Sequence changes in a minibinder against a DUF5615 domain-containing protein

The target was a DUF5615 domain-containing protein from Betaproteobacteria.

Target sequence: MAALLLDENLPRSTADALARAGHDVLHIAQAEAAAEDRRVLALARASGRVLVTFDADFGDLVYRRGEPVPPAILYLRLHPIDGAVAAALVLQALDEPVQGQFVVCTREGLRRRALPPQP

Starting binder: GIEELERRMDPQTRRRLRKSAKQFARYYRENGGVSVEEFERFFESLNREHGFEDPELEREYFMLQFLRRAF

Predicted structure:
């Protein structure tokens, strides 16, 4: 059971599948439609939610620009997009604890990296 | 141009398309280019998953945003 925040371009079908799997899912469009990336990060951190995104720029924001660090970031590299596959990648990443990690999720496998410490 | 297209779409759709164009532009750079078929397949996946109201408008906006980011 994880609390998740899904970025704007994640399909609704992904959110639905993760909710059916028993996770607490919030899609950014339901909380704050069209929110900028820094706002998405701030919300994920403030709400204690794992951020799920297709956007590599969140890495730059947390590693290089010192933006608020959520509990974890699941970065999905998926082309073309497929809502069911996106959900499967998230579920695969959640098979192990993700706290404090930036996880790159691909069809070929997962790569995990420690998020920056926050004071 | 892009300004005219933006006036015809809601902010959420514009942001979603910009983020997806950024995603696809990264794919383009990592693979040294993309075929027309790969572009069409990716856009079709967006339309299938999001259910765009005016796919021709959304496609044009997506393509322009992709080109701006890829080059």
């Amino acid at each position: 059971m994880a609390a998740l925040l899904l970025d704007e371009n994640l399909p609704r079908s992904t959110a639905d599948a993760l909710a059916r799997a028993g996770h607490d899912v919030l899609h950014i469009a339901q909380a704050e439609a069209a929110a900028e990336d820094r706002r998405v990060l701030a919300l994920a951190r403030a709400s204690g939610r794992v951020l799920v995104t297709f956007d590599a720029d969140f890495g730059d924001l947390v590693y290089r620009r010192g933006e608020p660090v959520p509990p974890a970031i699941l970065y999905l590299r998926l082309h073309p997009i497929d809502g069911a596959v996106a959900a499967a990648l998230v579920l695969q990443a959640l098979d192990e604890p993700v706290q404090g990690q930036f996880v790159v999720c691909t069809r070929e496998g997962l790569r995990r990296r420690a998020l920056p410490p926050q004071p | 141009g892009i300004e005219e297209l933006e006036r015809r779409m809601d902010p959420q759709t514009r942001r979603r398309l910009r983020k997806s164009a950024k995603q696809f532009a990264r794919y383009y750079r990592e693979n040294g280019g993309v075929s027309v078929e790969e572009f069409e397949r990716f856009f079709e996946s967006l339309n299938r998953e999001h259910g765009f109201e005016d796919p021709e408008l959304e496609r044009e906006y997506f393509m322009l945003q992709f080109l701006r980011r890829a080059f």

All structures and outcomes here were computed rather than measured, with each change judged by its predicted effect on the interface.

The first variant combined Arg16Ser, Lys19Gln, Lys22Leu and Phe42Tyr, and came out far behind the starting design in the prediction. It could not be placed reliably on the target. The binder's Lys19 and Lys22, on its second helix, had formed salt bridges with a patch of target aspartates: Asp7, Asp37, Asp55 and Asp57. Neutral replacements cannot pair with these charges, a plausible cost, though no swap was isolated. The start remained the incumbent, the best design so far.

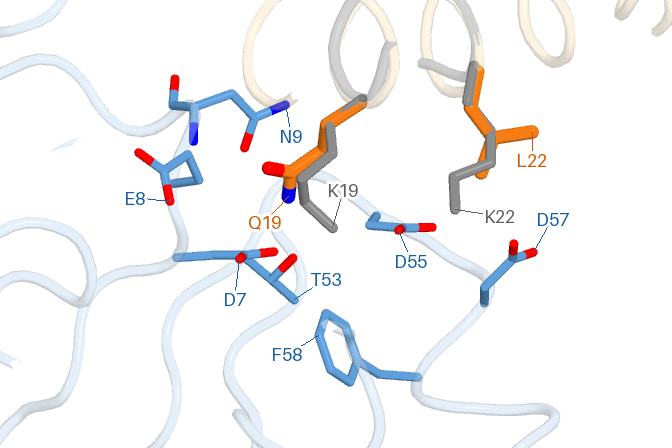
Lys19Gln and Lys22Leu overlaid on the starting pose near target Asp7, Asp55 and Asp57, with old side chains gray, new ones orange and target residues blue. Throughout, dashed lines are the polar contacts of just the one model drawn; the description keeps to bonds found in a majority of the models.

Gln12His, Gln23Ser, Ser45Ile and His50Gln were predicted to weaken binding greatly, and left the binder's position uncertain. Its Gln23 had rested against target Phe54 and His79 while hydrogen bonding to the backbone of Leu78, a reach serine probably lacks. On the third helix, isoleucine may have been too bulky where Ser45 had met target Pro80 and Ile81.

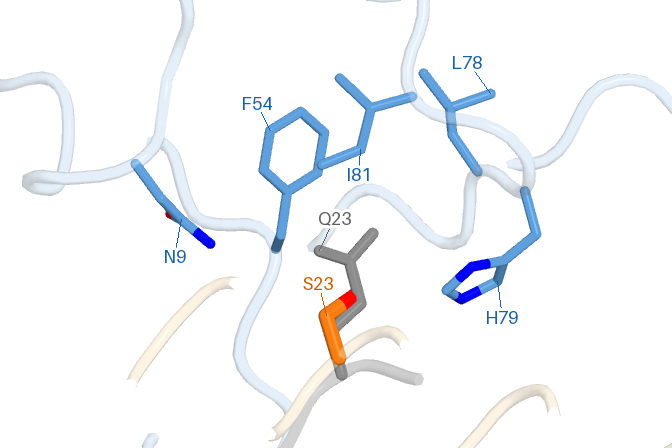
Gln23Ser beside target Phe54, Leu78, His79 and Ile81.

With Arg16Glu, Gln23Arg, Phe42Tyr and Glu49Asn, the modelled interface deteriorated sharply. No dependable binding arrangement emerged. The binder's Arg16 had paired with target Glu8, which a glutamate would tend to repel. Its Glu49 had hydrogen bonded to target Ser13 and the backbone of Gly83, and the shorter asparagine may not have spanned that gap.

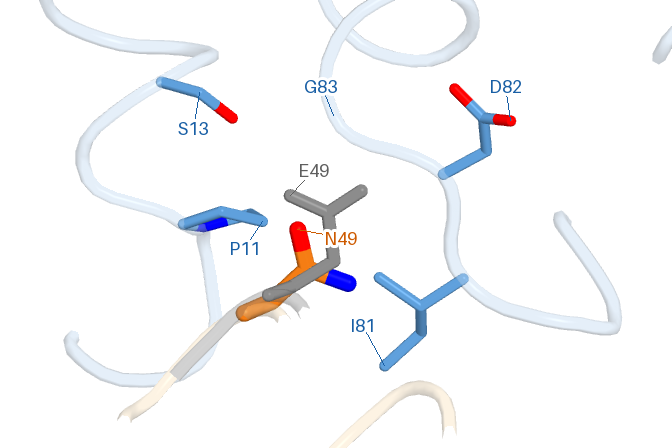
Glu49Asn beside target Pro11, Ser13, Asp82 and Gly83.

A variant carrying Gln12Trp, Arg15Trp and Glu49His was expected to be a much weaker binder. The binder's Gln12 had hydrogen bonded to target Glu8, and Arg15 had formed salt bridges with target Glu36 and Asp37. Bulky tryptophans could have crowded this polar surface, but with no trustworthy complex, that could not be separated from the loss of Glu49.

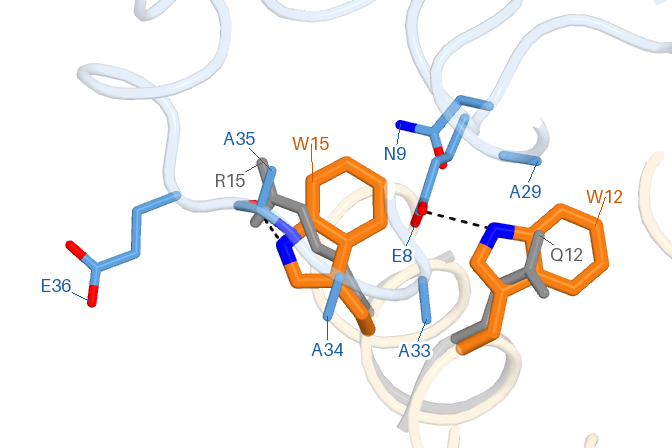
Arg15Trp and Gln12Trp near target Glu8, Ala34 and Glu36.

Next came Arg15Lys, Lys19Arg, Gln23Met and Phe42Tyr, which fell far behind in the prediction. The docking was unresolved even though both basic positions kept their charge. Arginine's broad tip may have fitted poorly where Lys19 had reached target Asp7, Asp37 and Asp55. Methionine also could not donate the hydrogen bond that Gln23 had made to the target's Leu78 backbone.

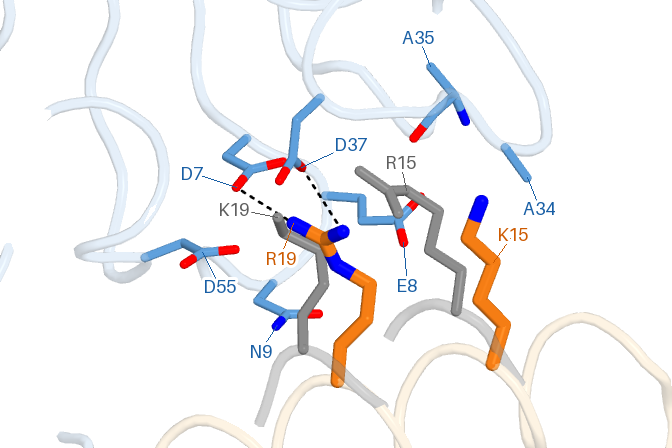
Lys19Arg and Arg15Lys near target Asp7, Asp37 and Asp55.

Arg16Lys, Lys19Arg, Leu46Gln and Glu49Asn together were predicted to weaken binding severely. Again the binder found no clear placement, despite conserved charges on its second helix. On the third, glutamine put a polar group where Leu46 had lain against the target's hydrophobic Ile81, and asparagine shortened the reach toward target Ser13. Either could have contributed.

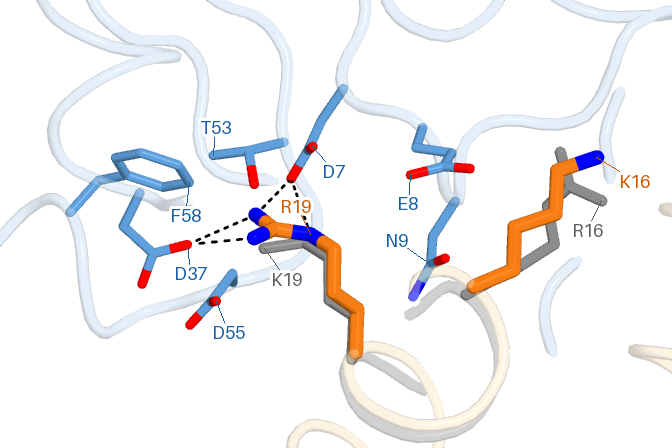
Lys19Arg and Arg16Lys near target Asp7, Glu8 and Asp55.

The modelled interface deteriorated badly with Arg15Glu, Arg16Glu, Glu30Met and Ser45Phe. The new glutamates replaced arginines that had paired with target Glu8, Glu36 and Asp37, presumably turning attraction into repulsion. Methionine also removed the charge with which the binder's Glu30 had engaged target Arg77. The complex was too uncertain to show new contacts.

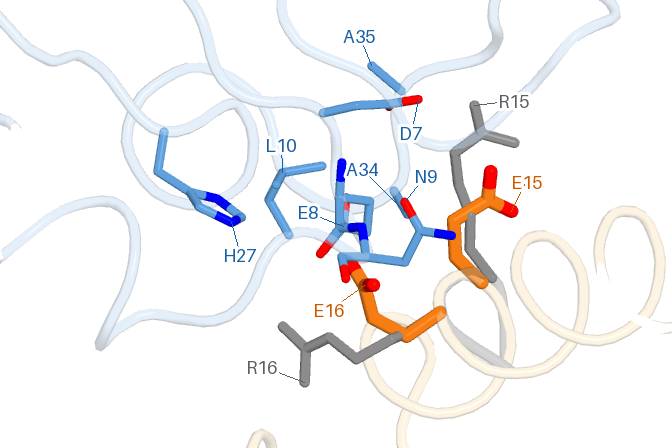
Arg15Glu and Arg16Glu overlaid on the starting pose near target Glu8, Ala34 and Ala35.

Arg16Val, on its own, came out ahead in the prediction. Arginine had made a salt bridge and a backbone hydrogen bond with target Glu8 and leaned on Asn9, whereas valine only grazed those residues. The binder's Arg15 turned from target Glu36 to pair with Glu8, and Lys19 also settled against Glu8. A compact side chain may have let its neighbours fit this loop better. This variant became the incumbent.

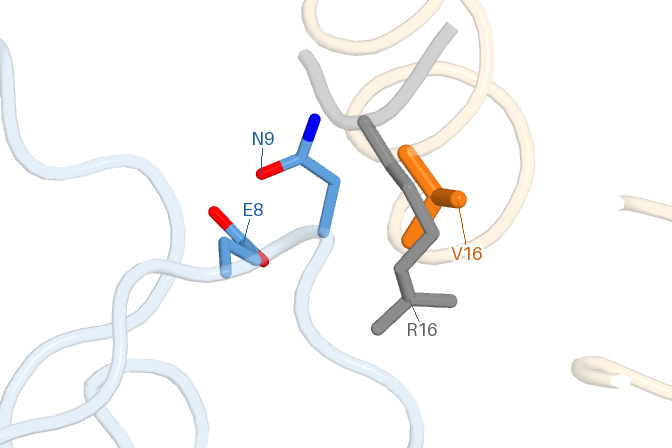
Arg16Val beside target Glu8 and Asn9.

His50Phe, Phe62Leu and Met63Leu left predicted binding essentially unchanged. The binder's His50 had touched target Asn9, and phenylalanine extended that contact to Pro11. Elsewhere, binder Phe42 lost touch with target His79, and Glu49 with target Ile81, perhaps offsetting the gain. Positions 62 and 63, on the fourth helix, had no lasting target contact before or after. The incumbent was kept.

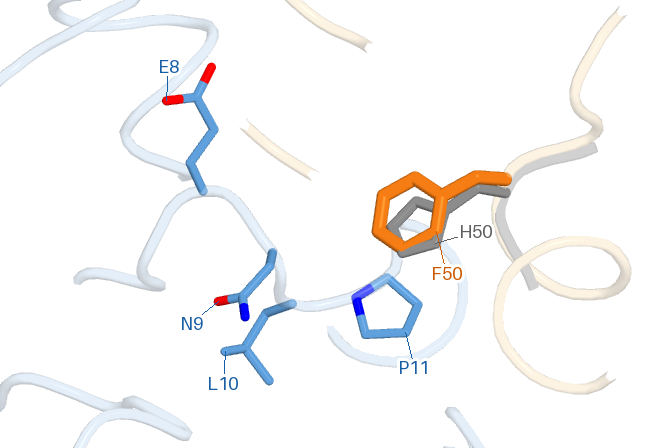
His50Phe beside target Asn9, Leu10 and Pro11.

Arg26His, Glu30Asp, Leu46Glu and Glu49Lys gave what was expected to be a far weaker binder. No credible docking was found. The shorter side chains at 26 and 30 may have fallen short of target Ala56 and Arg77, and Leu46Glu put a charge where leucine had met target Ile81. Lysine at 49 might have complemented target Asp82, but could not accept hydrogen bonds as glutamate had.

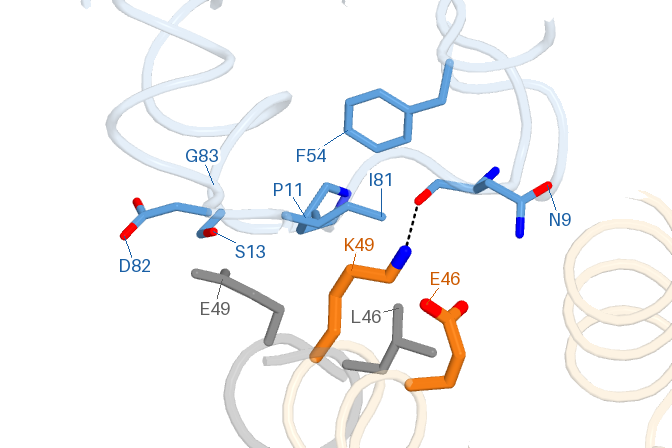
Glu49Lys and Leu46Glu near target Ser13, Ile81 and Asp82.

Arg15Leu, Val16Ile and His50Phe came out far behind the incumbent in the prediction. Leucine still lay against target Glu8 and Ala34 but gave up the salt bridge to Glu8. Isoleucine, like valine, only brushed target Glu8 and Asn9, while Phe50 again reached target Pro11. New hydrogen bonds even appeared elsewhere, so the contacts did not account for so large a decline.

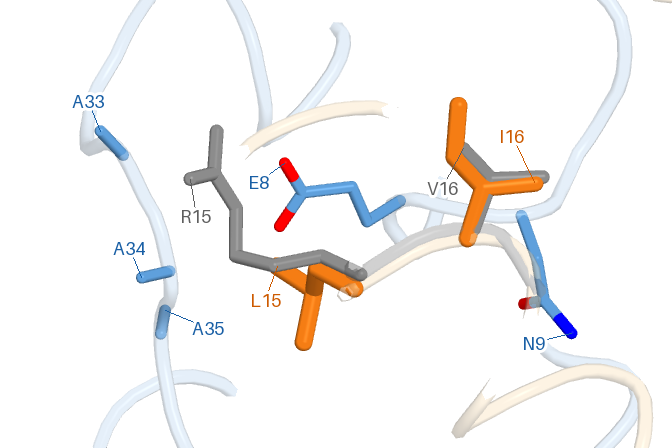
Arg15Leu and Val16Ile near target Glu8, Asn9 and Ala34.

The modelled interface improved with Glu6Arg, Gln12His, Arg15Ala and His50Phe. The binder's Gln12 had by then been only skimming target Glu8 and Ala29, whereas histidine packed against both and hydrogen bonded to Glu8. Ala15 sat against target Glu8 and Ala34 without the old salt bridge, so that bridge appeared dispensable. Binder Val16 moved closer to target Glu8, Ser20 gained a hydrogen bond to target Asn9, and Phe50 covered target Asn9, Leu10 and Pro11. Position 6 stayed clear of the target. Alanine may have allowed a closer approach than leucine, though no single swap could be credited. All four were carried forward.

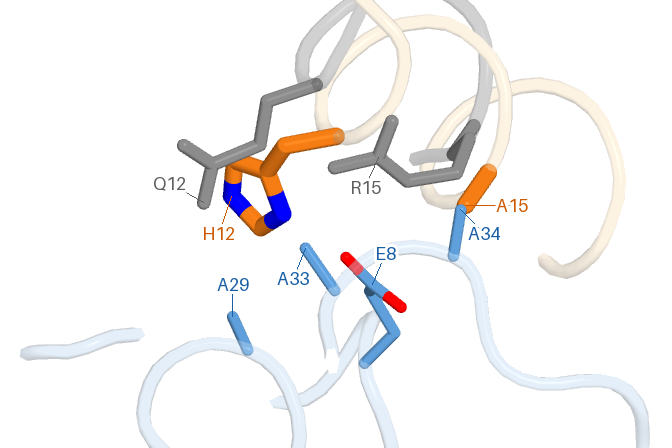
Arg15Ala and Gln12His near target Glu8, Ala29 and Ala34.

Val34Ala, Glu53Arg and Glu58Ala were predicted to strengthen binding. None of these positions, in the binder's loops and fourth helix, touched the target consistently before or after. The second helix gained packing against target Asp57, His79 and Ile81, while the third loosened at Ile81. The contacts offered no direct explanation, although a more positive binder might suit the acidic site. This variant took over as incumbent.

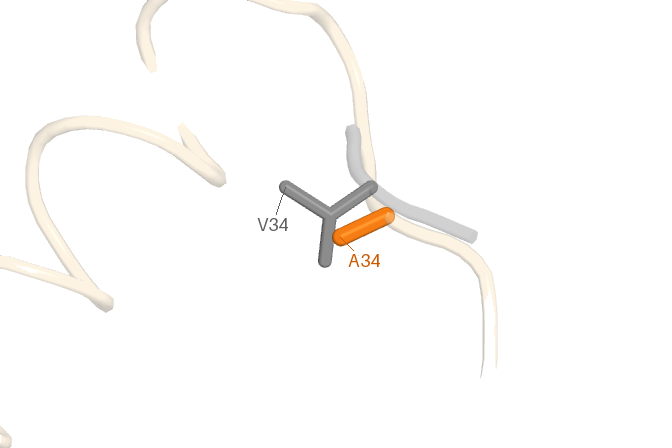
Val34Ala, with no target residue close enough to be drawn.

With Glu3Arg, Arg14Ala, Gln23His and Phe42His, the design was expected to be a stronger binder. At binder position 23, histidine kept glutamine's packing on target Phe54 and Ile81 and its hydrogen bond to the Leu78 backbone. It added hydrogen bonds to the target's Phe54 backbone and His79. A ring that can both donate and accept hydrogen bonds seemed well matched here, though the swap was not tested alone. Binder His42 retained only target Pro80 among the phenylalanine's partners, and positions 3 and 14 lay outside the interface. All four swaps entered the incumbent.

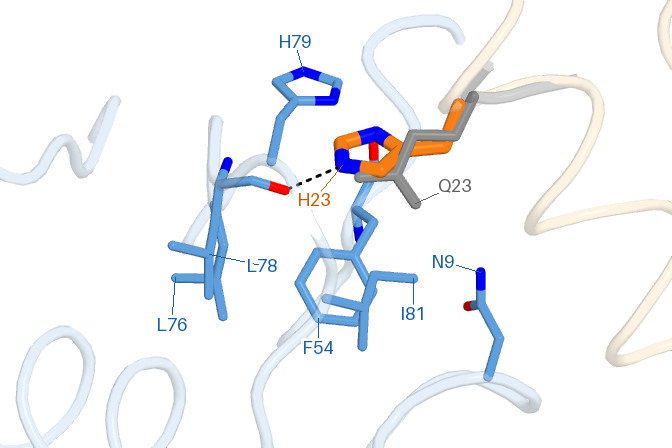
Gln23His beside target Phe54, Leu78, His79 and Ile81.

Lys19Tyr, His23Met, Tyr27Leu and Phe50Thr made the modelled interface deteriorate drastically, with no settled placement of the binder. Tyrosine could not replace Lys19's salt bridges to target Asp7 and Asp37, and methionine lacked His23's polar groups. The other swaps removed rings that had rested on target His79 and on the loop from Asn9 to Pro11. Any of these losses could have mattered.

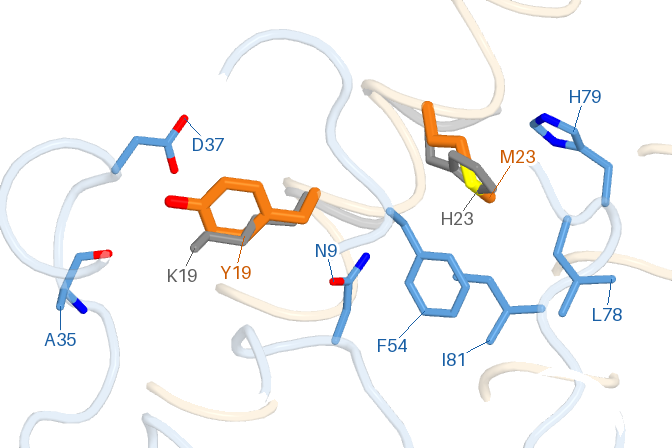
Lys19Tyr and His23Met overlaid on the incumbent's pose near target Asp37, Phe54 and His79.

The combination of Pro11Met, His23Lys, Tyr27Phe and Leu46Tyr came out behind in the prediction. Binder Lys23 preserved the packing and the bond to the target's Leu78 backbone, but lost the hydrogen bonds to target Phe54 and His79. Binder Phe27 and Tyr46 kept their predecessors' partners, target His79 and Ile81, and Met11 added packing on target Ala33 and Ala34. Binder Ser20 also let go of target Asn9. The extra packing apparently did not compensate for the lost hydrogen bonds.

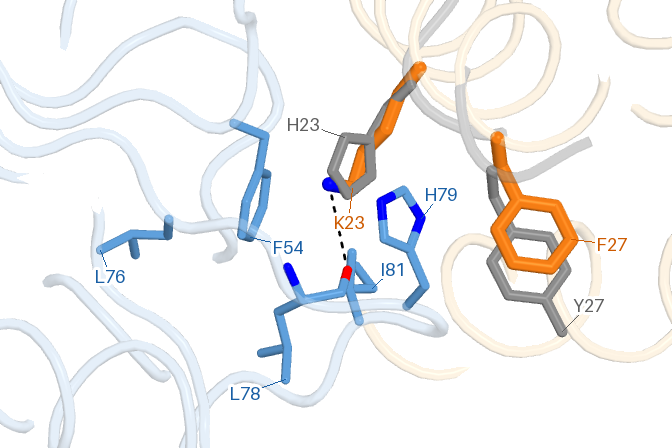
His23Lys and Tyr27Phe near target Phe54, Leu78 and His79.

A much weaker binder was expected from Val16Ser, Lys19Met, Lys22His and His23Gln. The prediction did not settle on a complex. Both lysines facing the target's aspartates were gone, probably the main cost. Serine also offered less packing than valine against target Glu8 and Asn9, and glutamine at 23 had earlier bonded less extensively than histidine.

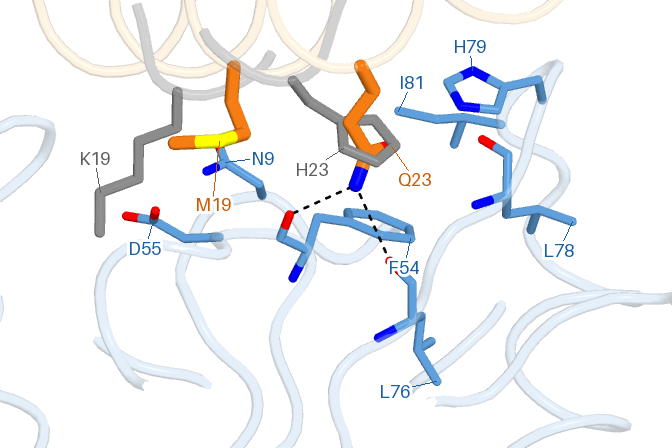
His23Gln and Lys19Met near target Asn9, Phe54, Asp55 and His79.

Ser20Tyr, Lys22Met, Glu49Ser and Phe50Tyr were predicted to weaken binding greatly. The binder's placement was again unreliable. Tyrosine may have been too large where Ser20 had hydrogen bonded to target Asn9. Methionine removed the charge facing target Asp37, Asp55 and Asp57, and serine probably could not bridge target Ser13 and Gly83 as Glu49 had.

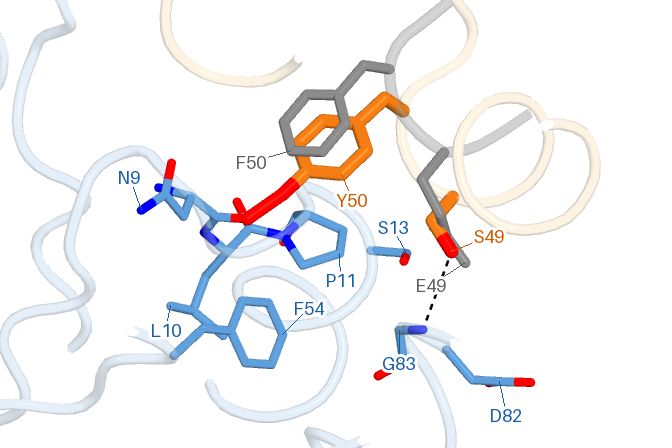
Glu49Ser and Phe50Tyr near target Asn9, Pro11, Ser13 and Gly83.

The best design overall was the incumbent established by Glu3Arg, Arg14Ala, Gln23His and Phe42His. It also carried Glu6Arg, Gln12His, Arg15Ala, Arg16Val, Val34Ala, His50Phe, Glu53Arg and Glu58Ala. It came out far ahead of the start in the prediction, with a confidently modelled interface.

Final binder: GIRELRRRMDPHTAAVLRKSAKHFARYYRENGGASVEEFERHFESLNREFGFRDPELAREYFMLQFLRRAF

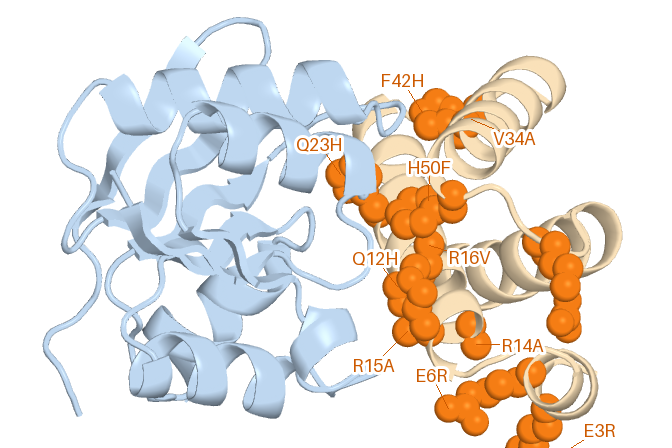
The whole final complex, with the target pale blue, the binder pale orange and the side chains that differ from the start as orange spheres.

The predictions favored a binder whose second helix presented Lys19 and Lys22 to the target's aspartate patch, with Glu30 paired to target Arg77. Against the target's Glu8 and Asn9, they favored compact residues, Ala15, Val16 and Ser20, alongside a hydrogen-bonding His12. At binder position 23, histidine offered both packing and polar contacts around target Phe54, Leu78 and His79, with an aromatic ring at 27 also resting on His79. On the third helix, the preferred design had a small Ser45 and a hydrophobic Leu46 at target Pro80 and Ile81, Glu49 bonding to target Ser13 and Gly83, and Phe50 over target Pro11.

The predictions disfavored acidic or bulky replacements at binder positions 15 and 16, and polar replacements for Leu46. Every variant that replaced Lys19, Lys22 or Glu49 fell far behind, even with arginine at 19. Those swaps always came in groups, so the individual preferences remained inferences, and only Arg16Val was assessed alone.